# A nanobody against aspartate 1-decarboxylase

A helical leucine, with acidic neighbors on the same helix, marked the site on aspartate 1-decarboxylase where this nanobody was modelled. The structures and binding outcomes described here all came from computation, so they are plausible estimates rather than measurements.

Target sequence: MKLHIFKSKIHRATVTNADLYYEGSITIDMDLVDLAGMMPNEKVQVVNNNNGARFETYIIRGKRGSGTIQLNGAAARLASIGDEIIIITYAEMEPEEAKDYKPTVVLVDKKNRPKKIFQLGEETTPEEAPSLEQRN

Starting binder: EVQLLESGGGEVQPGGSLRLSCAASGFTFSDAYLHWYRQAPGKQREWVSTILPGGKTFYAESVKGRFTISRDNAKNTLYLQMSSLRAEDTAVYYCARSRISDNPSLVWGQGTLVTVKP

The two are predicted to dock like this:
Amino acid sequence: MKLHIFKSKIHRATVTNADLYYEGSITIDMDLVDLAGMMPNEKVQVVNNNNGARFETYIIRGKRGSGTIQLNGAAARLASIGDEIIIITYAEMEPEEAKDYKPTVVLVDKKNRPKKIFQLGEETTPEEAPSLEQRN
Amino acid sequence: EVQLLESGGGEVQPGGSLRLSCAASGFTFSDAYLHWYRQAPGKQREWVSTILPGGKTFYAESVKGRFTISRDNAKNTLYLQMSSLRAEDTAVYYCARSRISDNPSLVWGQGTLVTVKP
């Protein structure tokens, strides 16, 4: 049985443009795509922190070094320029592989330049974990 | 099998320079995503720089313009040239390898200490 496991994300990216003319997709600076271990045409989940929208689309190539994060087609109606979004990929893994898998996080600044890159869970011990008790 | 061994750390005065090296084995170096991280005493490990298989480089804002990451695929060696060093650069520096495409698993070296003395 394969699970869908969080693979990587571009975290807190800023939407730089919206283009209703183009087919539904997300245009992403290819430097960020490469850094996050993503690929053109890969399916991504997008979460918009400003309005709560969650949707799926696919990556198309953006100019390297541009900081471009552009929503295209119908997806352009789900965000405004300046909105903060999270772009998430998943991978199919057997449970045994998934046990030790550490997803990659690329945190970006307001200009969509890499700010921090880390593997989730590499820096955490049980004593250092976020206060999980707060959620229950 | 994957091994990463950092060297080149030491003591240096502010404004000085050091070159760190990371000898790598046990994986296809030319296809690897390679990183430098650092950890100051009592702080969490922080990202410093990344170099992609194609040679594109990225830097944390705090080191941009002062540090240069490079790779020598023929020697399976990753480098970090550090210049204009400051007291806040004092840390144990780690090289790391990640696999992005299949099963990204971050593997660390043992670290090399850089001390910038006031």

Residues are numbered sequentially along each chain, not by an antibody scheme. The leucine, target L35, lay against binder T50, L52 and F58, while nearby target D31 formed a salt bridge with binder K56. Binder Y37 and W47, both in the framework, met the target strand around I117. Each mutant was made from the current lead and compared with it.

## The middle of CDR3

The first mutant carried D102Y, replacing a CDR3 aspartate that only grazed target E97. The mutation appeared beneficial to predicted binding and was kept. The tyrosine itself just brushed target K7, but the pose shifted, and binder P104 gained packing against target K7 and G37 and a backbone hydrogen bond to target T104. The benefit probably came from how the whole loop settled.

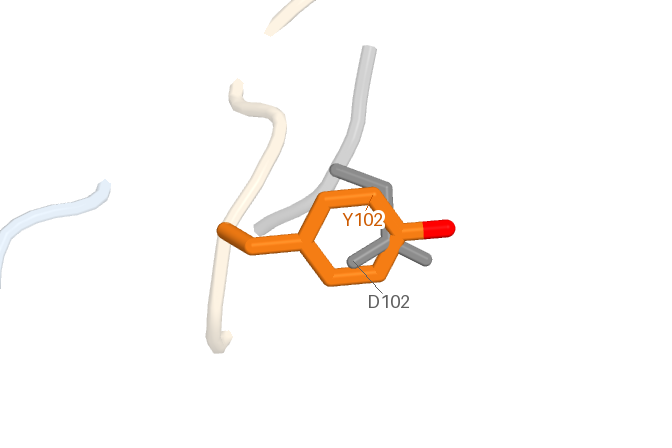
Close-up of D102Y, with the old side chain gray and the new one orange; target residues, blue in these views, are too distant to appear here. These views use one predicted model apiece and draw its polar contacts as dashes; some don't hold up in repeat predictions, and the text doesn't count them.

Next, S101R replaced a serine with no steady target contact. Introducing it gave an improvement in computed binding, and this mutant became the current lead. The arginine found no steady partner either, and binder L106 lost a backbone hydrogen bond to target Q119, so the contacts did not explain the gain.

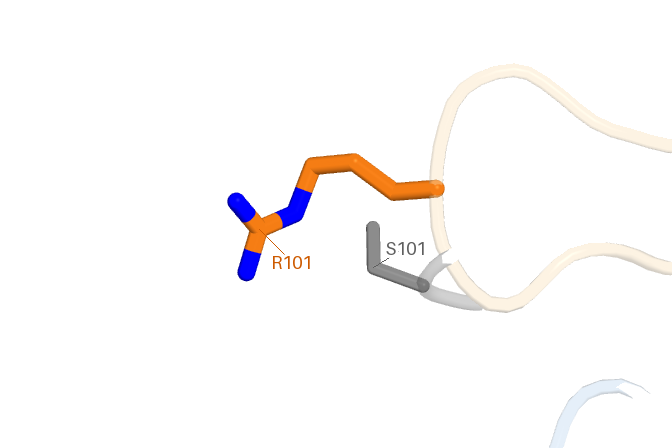
Close-up of S101R, with no target residue near enough to be drawn.

P104L removed the proline that rested on target K7, A36, G37 and T104 and made a backbone hydrogen bond to the last of these. Following this mutation, the binder was expected to bind less tightly. Leucine kept only target A36 and G37, and binder Y102 lost a backbone hydrogen bond to target K7. Proline's rigid ring may have held the loop in shape for these bonds.

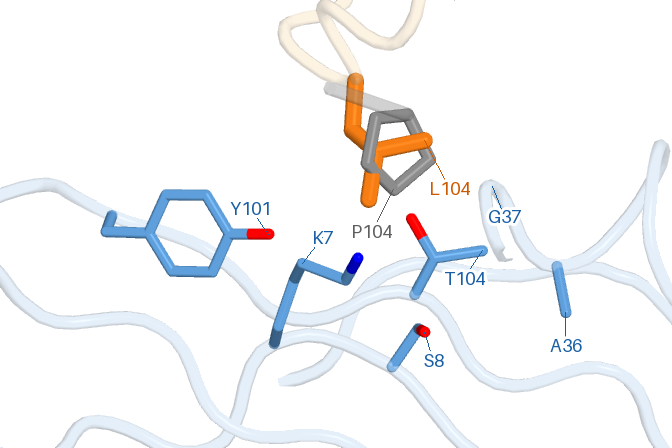
P104L beside target K7, A36, G37 and T104.

## CDR2 at the helix, and the CDR3 proline

In CDR2, F58V replaced a ring that lay against target D31 and L35. The predicted effect was strongly unfavorable for binding. Valine scarcely reached target L35, suggesting that a short hydrophobic side chain could not cover the helix as the ring had.

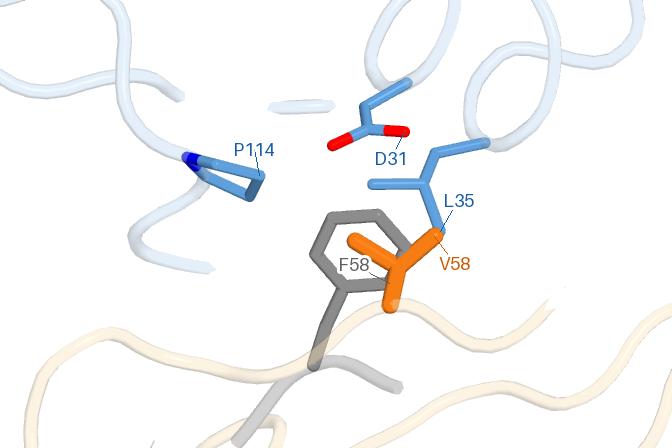
F58V beside target D31, L35 and P114.

P104T returned to the proline seated on target K7, A36, G37 and T104. With threonine there, the modelled association seemed to deteriorate. The new residue lay against target Y101 instead, and the backbone bond from binder Y102 to target K7 was lost again. A polar and a hydrophobic replacement had now both cost that bond, which pointed to proline's control of the backbone.

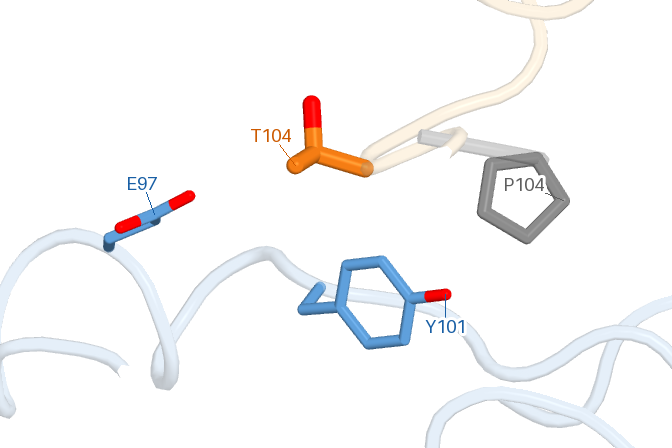
P104T with target E97 and Y101, the old binder laid onto the new pose.

F58Y added a hydroxyl to the ring covering target D31 and L35. It appeared detrimental to predicted binding. Tyrosine hydrogen-bonded to target D31 and leaned on target D31 and P114, but left L35; binder L52 also replaced binder K56 in packing against that aspartate. The new polar bond apparently did not repay the lost hydrophobic contact.

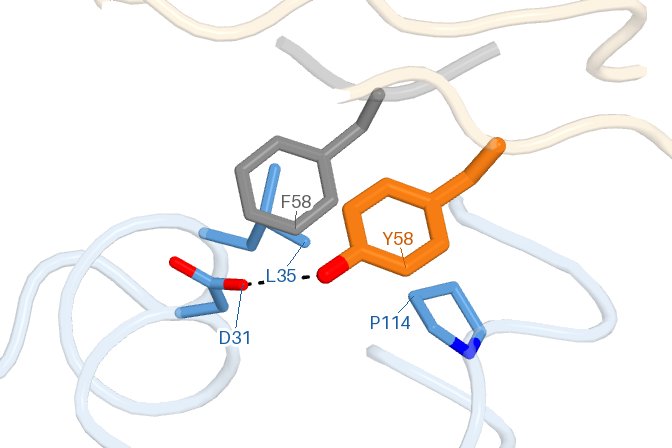
F58Y with target D31, L35 and P114.

## CDR3 near target Y101

S105K put a long, positively charged side chain in place of a serine that nestled against target Y101. Introducing it brought a large decline in computed binding. Lysine still touched that tyrosine, but binder P104 came away from target A36. Its bulk or charge may have unsettled the neighboring part of the loop.

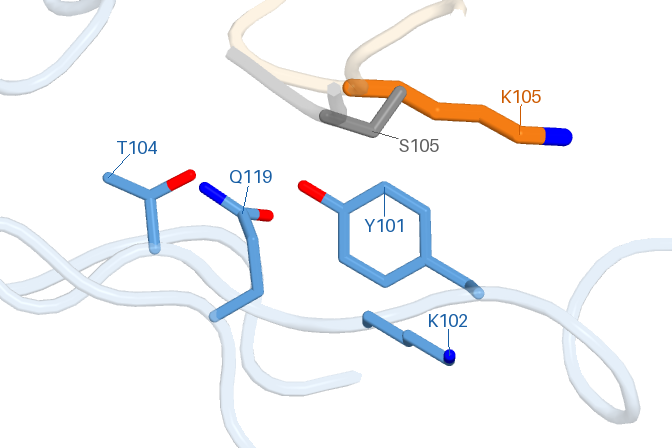
S105K among target Y101, K102, T104 and Q119.

Y102R replaced a tyrosine that, in the current lead, lay on target M38 and M39 and made a backbone hydrogen bond to target K7. Following this change, the binder was predicted to hold the target less tightly. Arginine only skimmed target Y101, and the pose shifted. Among other rearrangements, binder E61 gained a salt bridge with target R113, while binder P104 lost target K7. A flexible, charged chain was probably a poor substitute for a ring beside methionines.

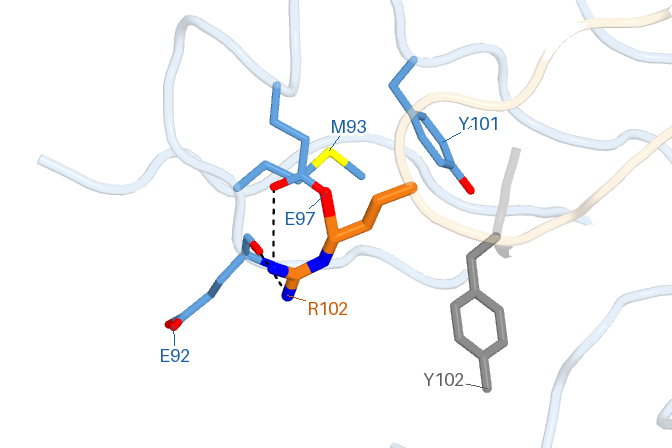
Y102R with target E92, M93, E97 and Y101, the old binder laid onto the new pose.

S105A removed the hydroxyl from the serine against target Y101. Its computed effect on binding was unfavorable. Alanine made only glancing contact with target Y101, T104 and Q119, although binder Q44 picked up target E123. Small size alone seemed insufficient, and the hydroxyl may have helped the serine fit.

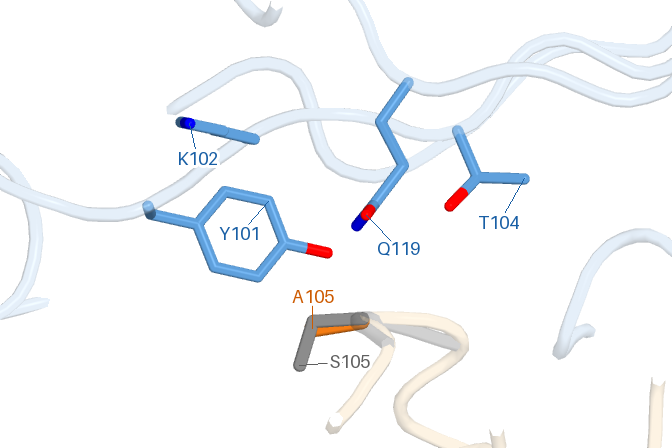
S105A among target Y101, K102, T104 and Q119.

## The base of CDR2 and the sides of CDR3

T50Y placed an aromatic ring where a threonine touched target L35. With this mutation, the predicted association seemed to deteriorate sharply. The mutant had no reliable pose, so its contacts could not be read. A plausible explanation was too little room beside the helix.

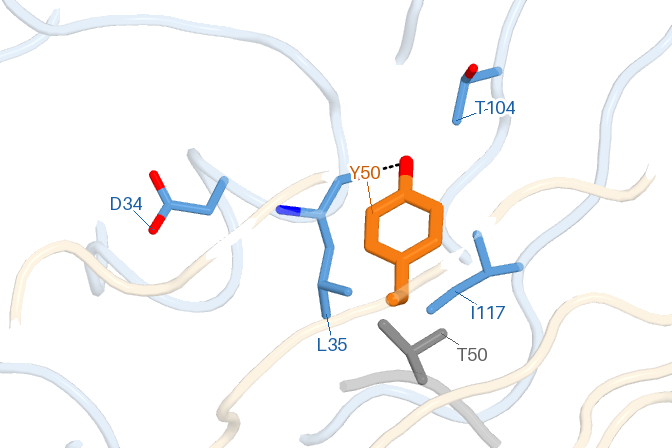
T50Y with target D34, L35, T104 and I117.

Y102I exchanged the tyrosine at target K7, M38 and M39 for a branched aliphatic residue. It appeared detrimental to modelled binding. Isoleucine merely brushed target K7, G37 and M39, and binder P104 lost target A36. Together with the aspartate and arginine variants, this suggested that seating the loop took a broad ring, beyond simple hydrophobicity.

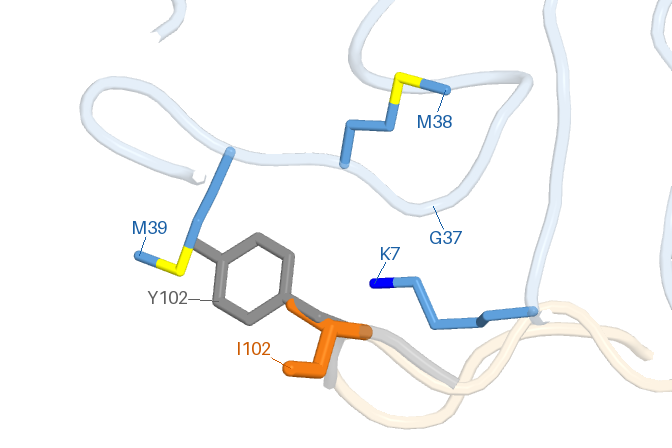
Y102I beside target K7, G37, M38 and M39.

T50K swapped the threonine on target L35 for lysine. Introducing it produced a steep decline in predicted binding, and the binder could not be placed with confidence. Like tyrosine, lysine was probably too large, and burying its charge against a leucine would have added to the cost.

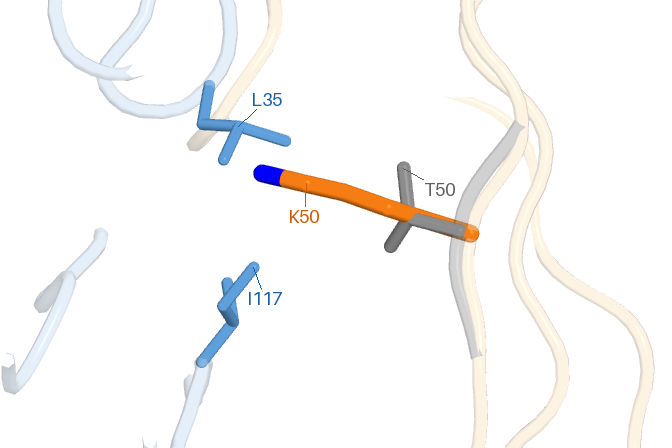
T50K laid onto the earlier design's pose, with target L35 and I117.

## CDR3 at target Q119

L106N replaced the leucine resting on target Q119 with a polar residue of similar size. Following the mutation, the binder was expected to bind more weakly. Asparagine nevertheless stayed against target Q119 and added a backbone hydrogen bond to it. The contacts alone did not explain the loss, though leucine's nonpolar surface may have been worth more than the bond.

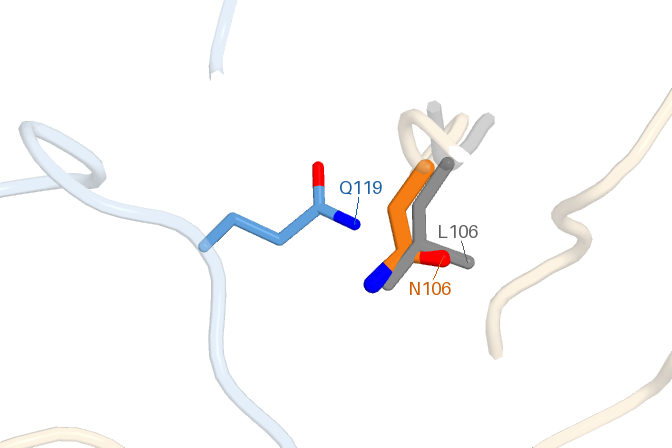
L106N beside target Q119.

L106D put a negative charge in place of that same leucine on target Q119. The predicted effect was highly unfavorable for binding, and no dependable pose emerged. A carboxylate is harder to strip of water than an amide, which could explain why aspartate fared worse than asparagine.

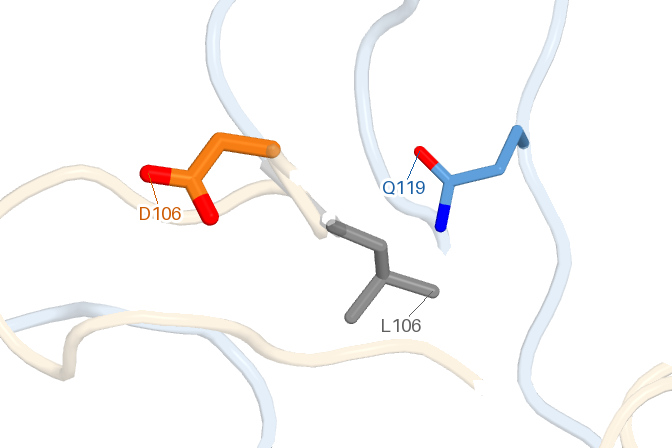
L106D beside target Q119.

## CDR1 and CDR2 along the helix

In CDR1, Y33I replaced a tyrosine that both hydrogen-bonded to target D34 and lay against it. With isoleucine, the computed association seemed to improve greatly, and this mutant became the current lead. The packing against target D34 survived without the hydrogen bond, and binder L52 took over from binder K56 in packing against target D31. The smaller residue may have let the binder sit better on the helix, though the same exchange at target D31 had accompanied F58Y and could not alone explain the gain.

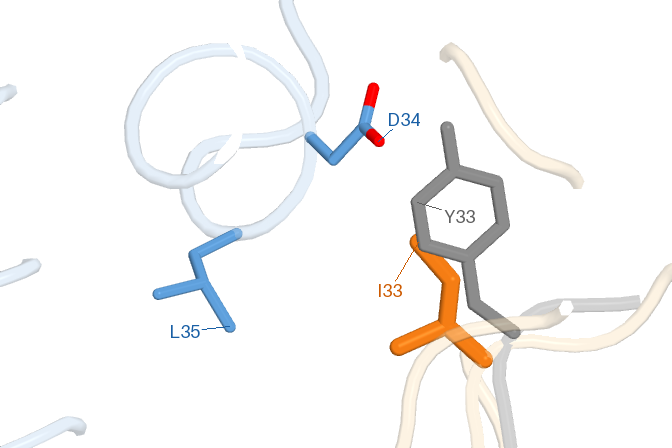
Y33I beside target D34 and L35.

F58R replaced the phenylalanine that now spanned target D31, L35 and P114. It appeared severely detrimental to predicted binding. Arginine kept only target P114 and formed no salt bridge with target D31, while binder I33 gained target L35 and binder W47 gained target P114. Like valine and tyrosine, arginine gave up this position's close contact with target L35, the likely common cause.

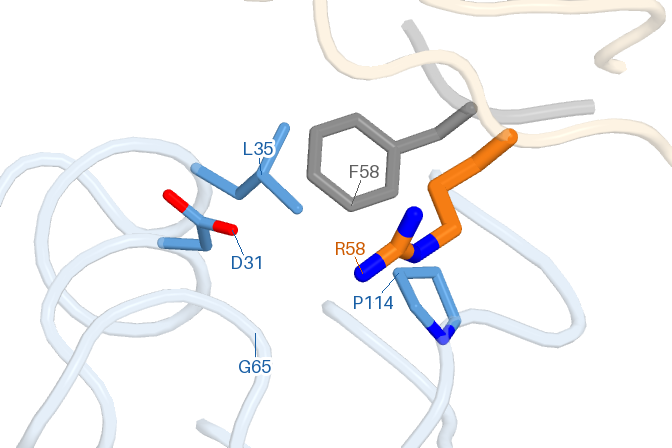
F58R with target D31, L35, G65 and P114.

T50V exchanged the hydroxyl of the threonine on target L35 for a methyl group. Introducing it gave no appreciable shift in computed binding, and the current lead kept its threonine. Valine touched the same leucine, suggesting that compact shape mattered more here than the hydroxyl.

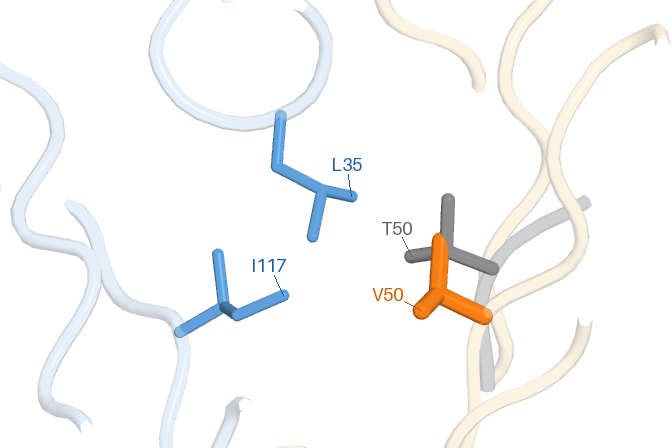
T50V beside target L35 and I117.

## The whole interface

The best design combined Y33I, S101R and D102Y. It was predicted to bind far better than the starting binder, and its interface was modelled with confidence.

Final binder: EVQLLESGGGEVQPGGSLRLSCAASGFTFSDAILHWYRQAPGKQREWVSTILPGGKTFYAESVKGRFTISRDNAKNTLYLQMSSLRAEDTAVYYCARSRIRYNPSLVWGQGTLVTVKP

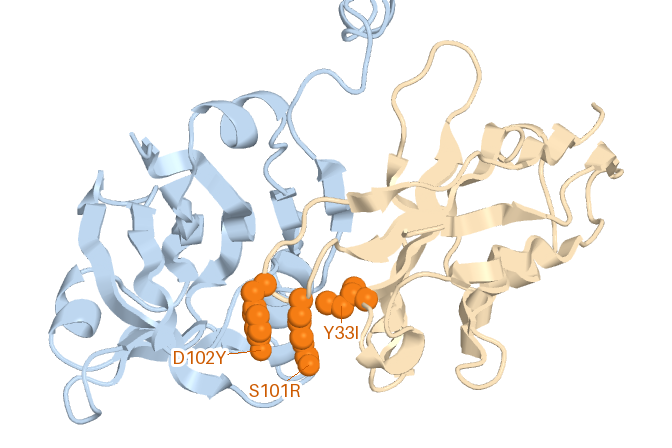
The final complex, with the target pale blue, the binder pale orange and the side chains that differ from the start as orange spheres.

Along the target helix, the predictions favored close, largely nonpolar packing despite the nearby acids. That meant phenylalanine at binder position 58 and a compact threonine or valine at 50, both against target L35, and isoleucine over tyrosine at 33, against target D34. Binder L52 and K56 also met the helix, and binder Y37 and W47 met the strand around target I117, but none of these was varied.

In the binder's CDR3, the predictions favored tyrosine at 102 against target M39, proline at 104 to shape the loop, serine at 105 against target Y101, and leucine at 106 against target Q119. They also preferred arginine to serine at binder position 101. In the final model it formed a salt bridge with target D34, although it lay near the like charge of target R64.

On the binder, the predictions argued against bulk at 50, lysine at 105, polar residues and especially an acid at 106, and anything at 58 that let go of target L35. They gave no reason to trade a well-fitted hydrophobic side chain for an extra hydrogen bond.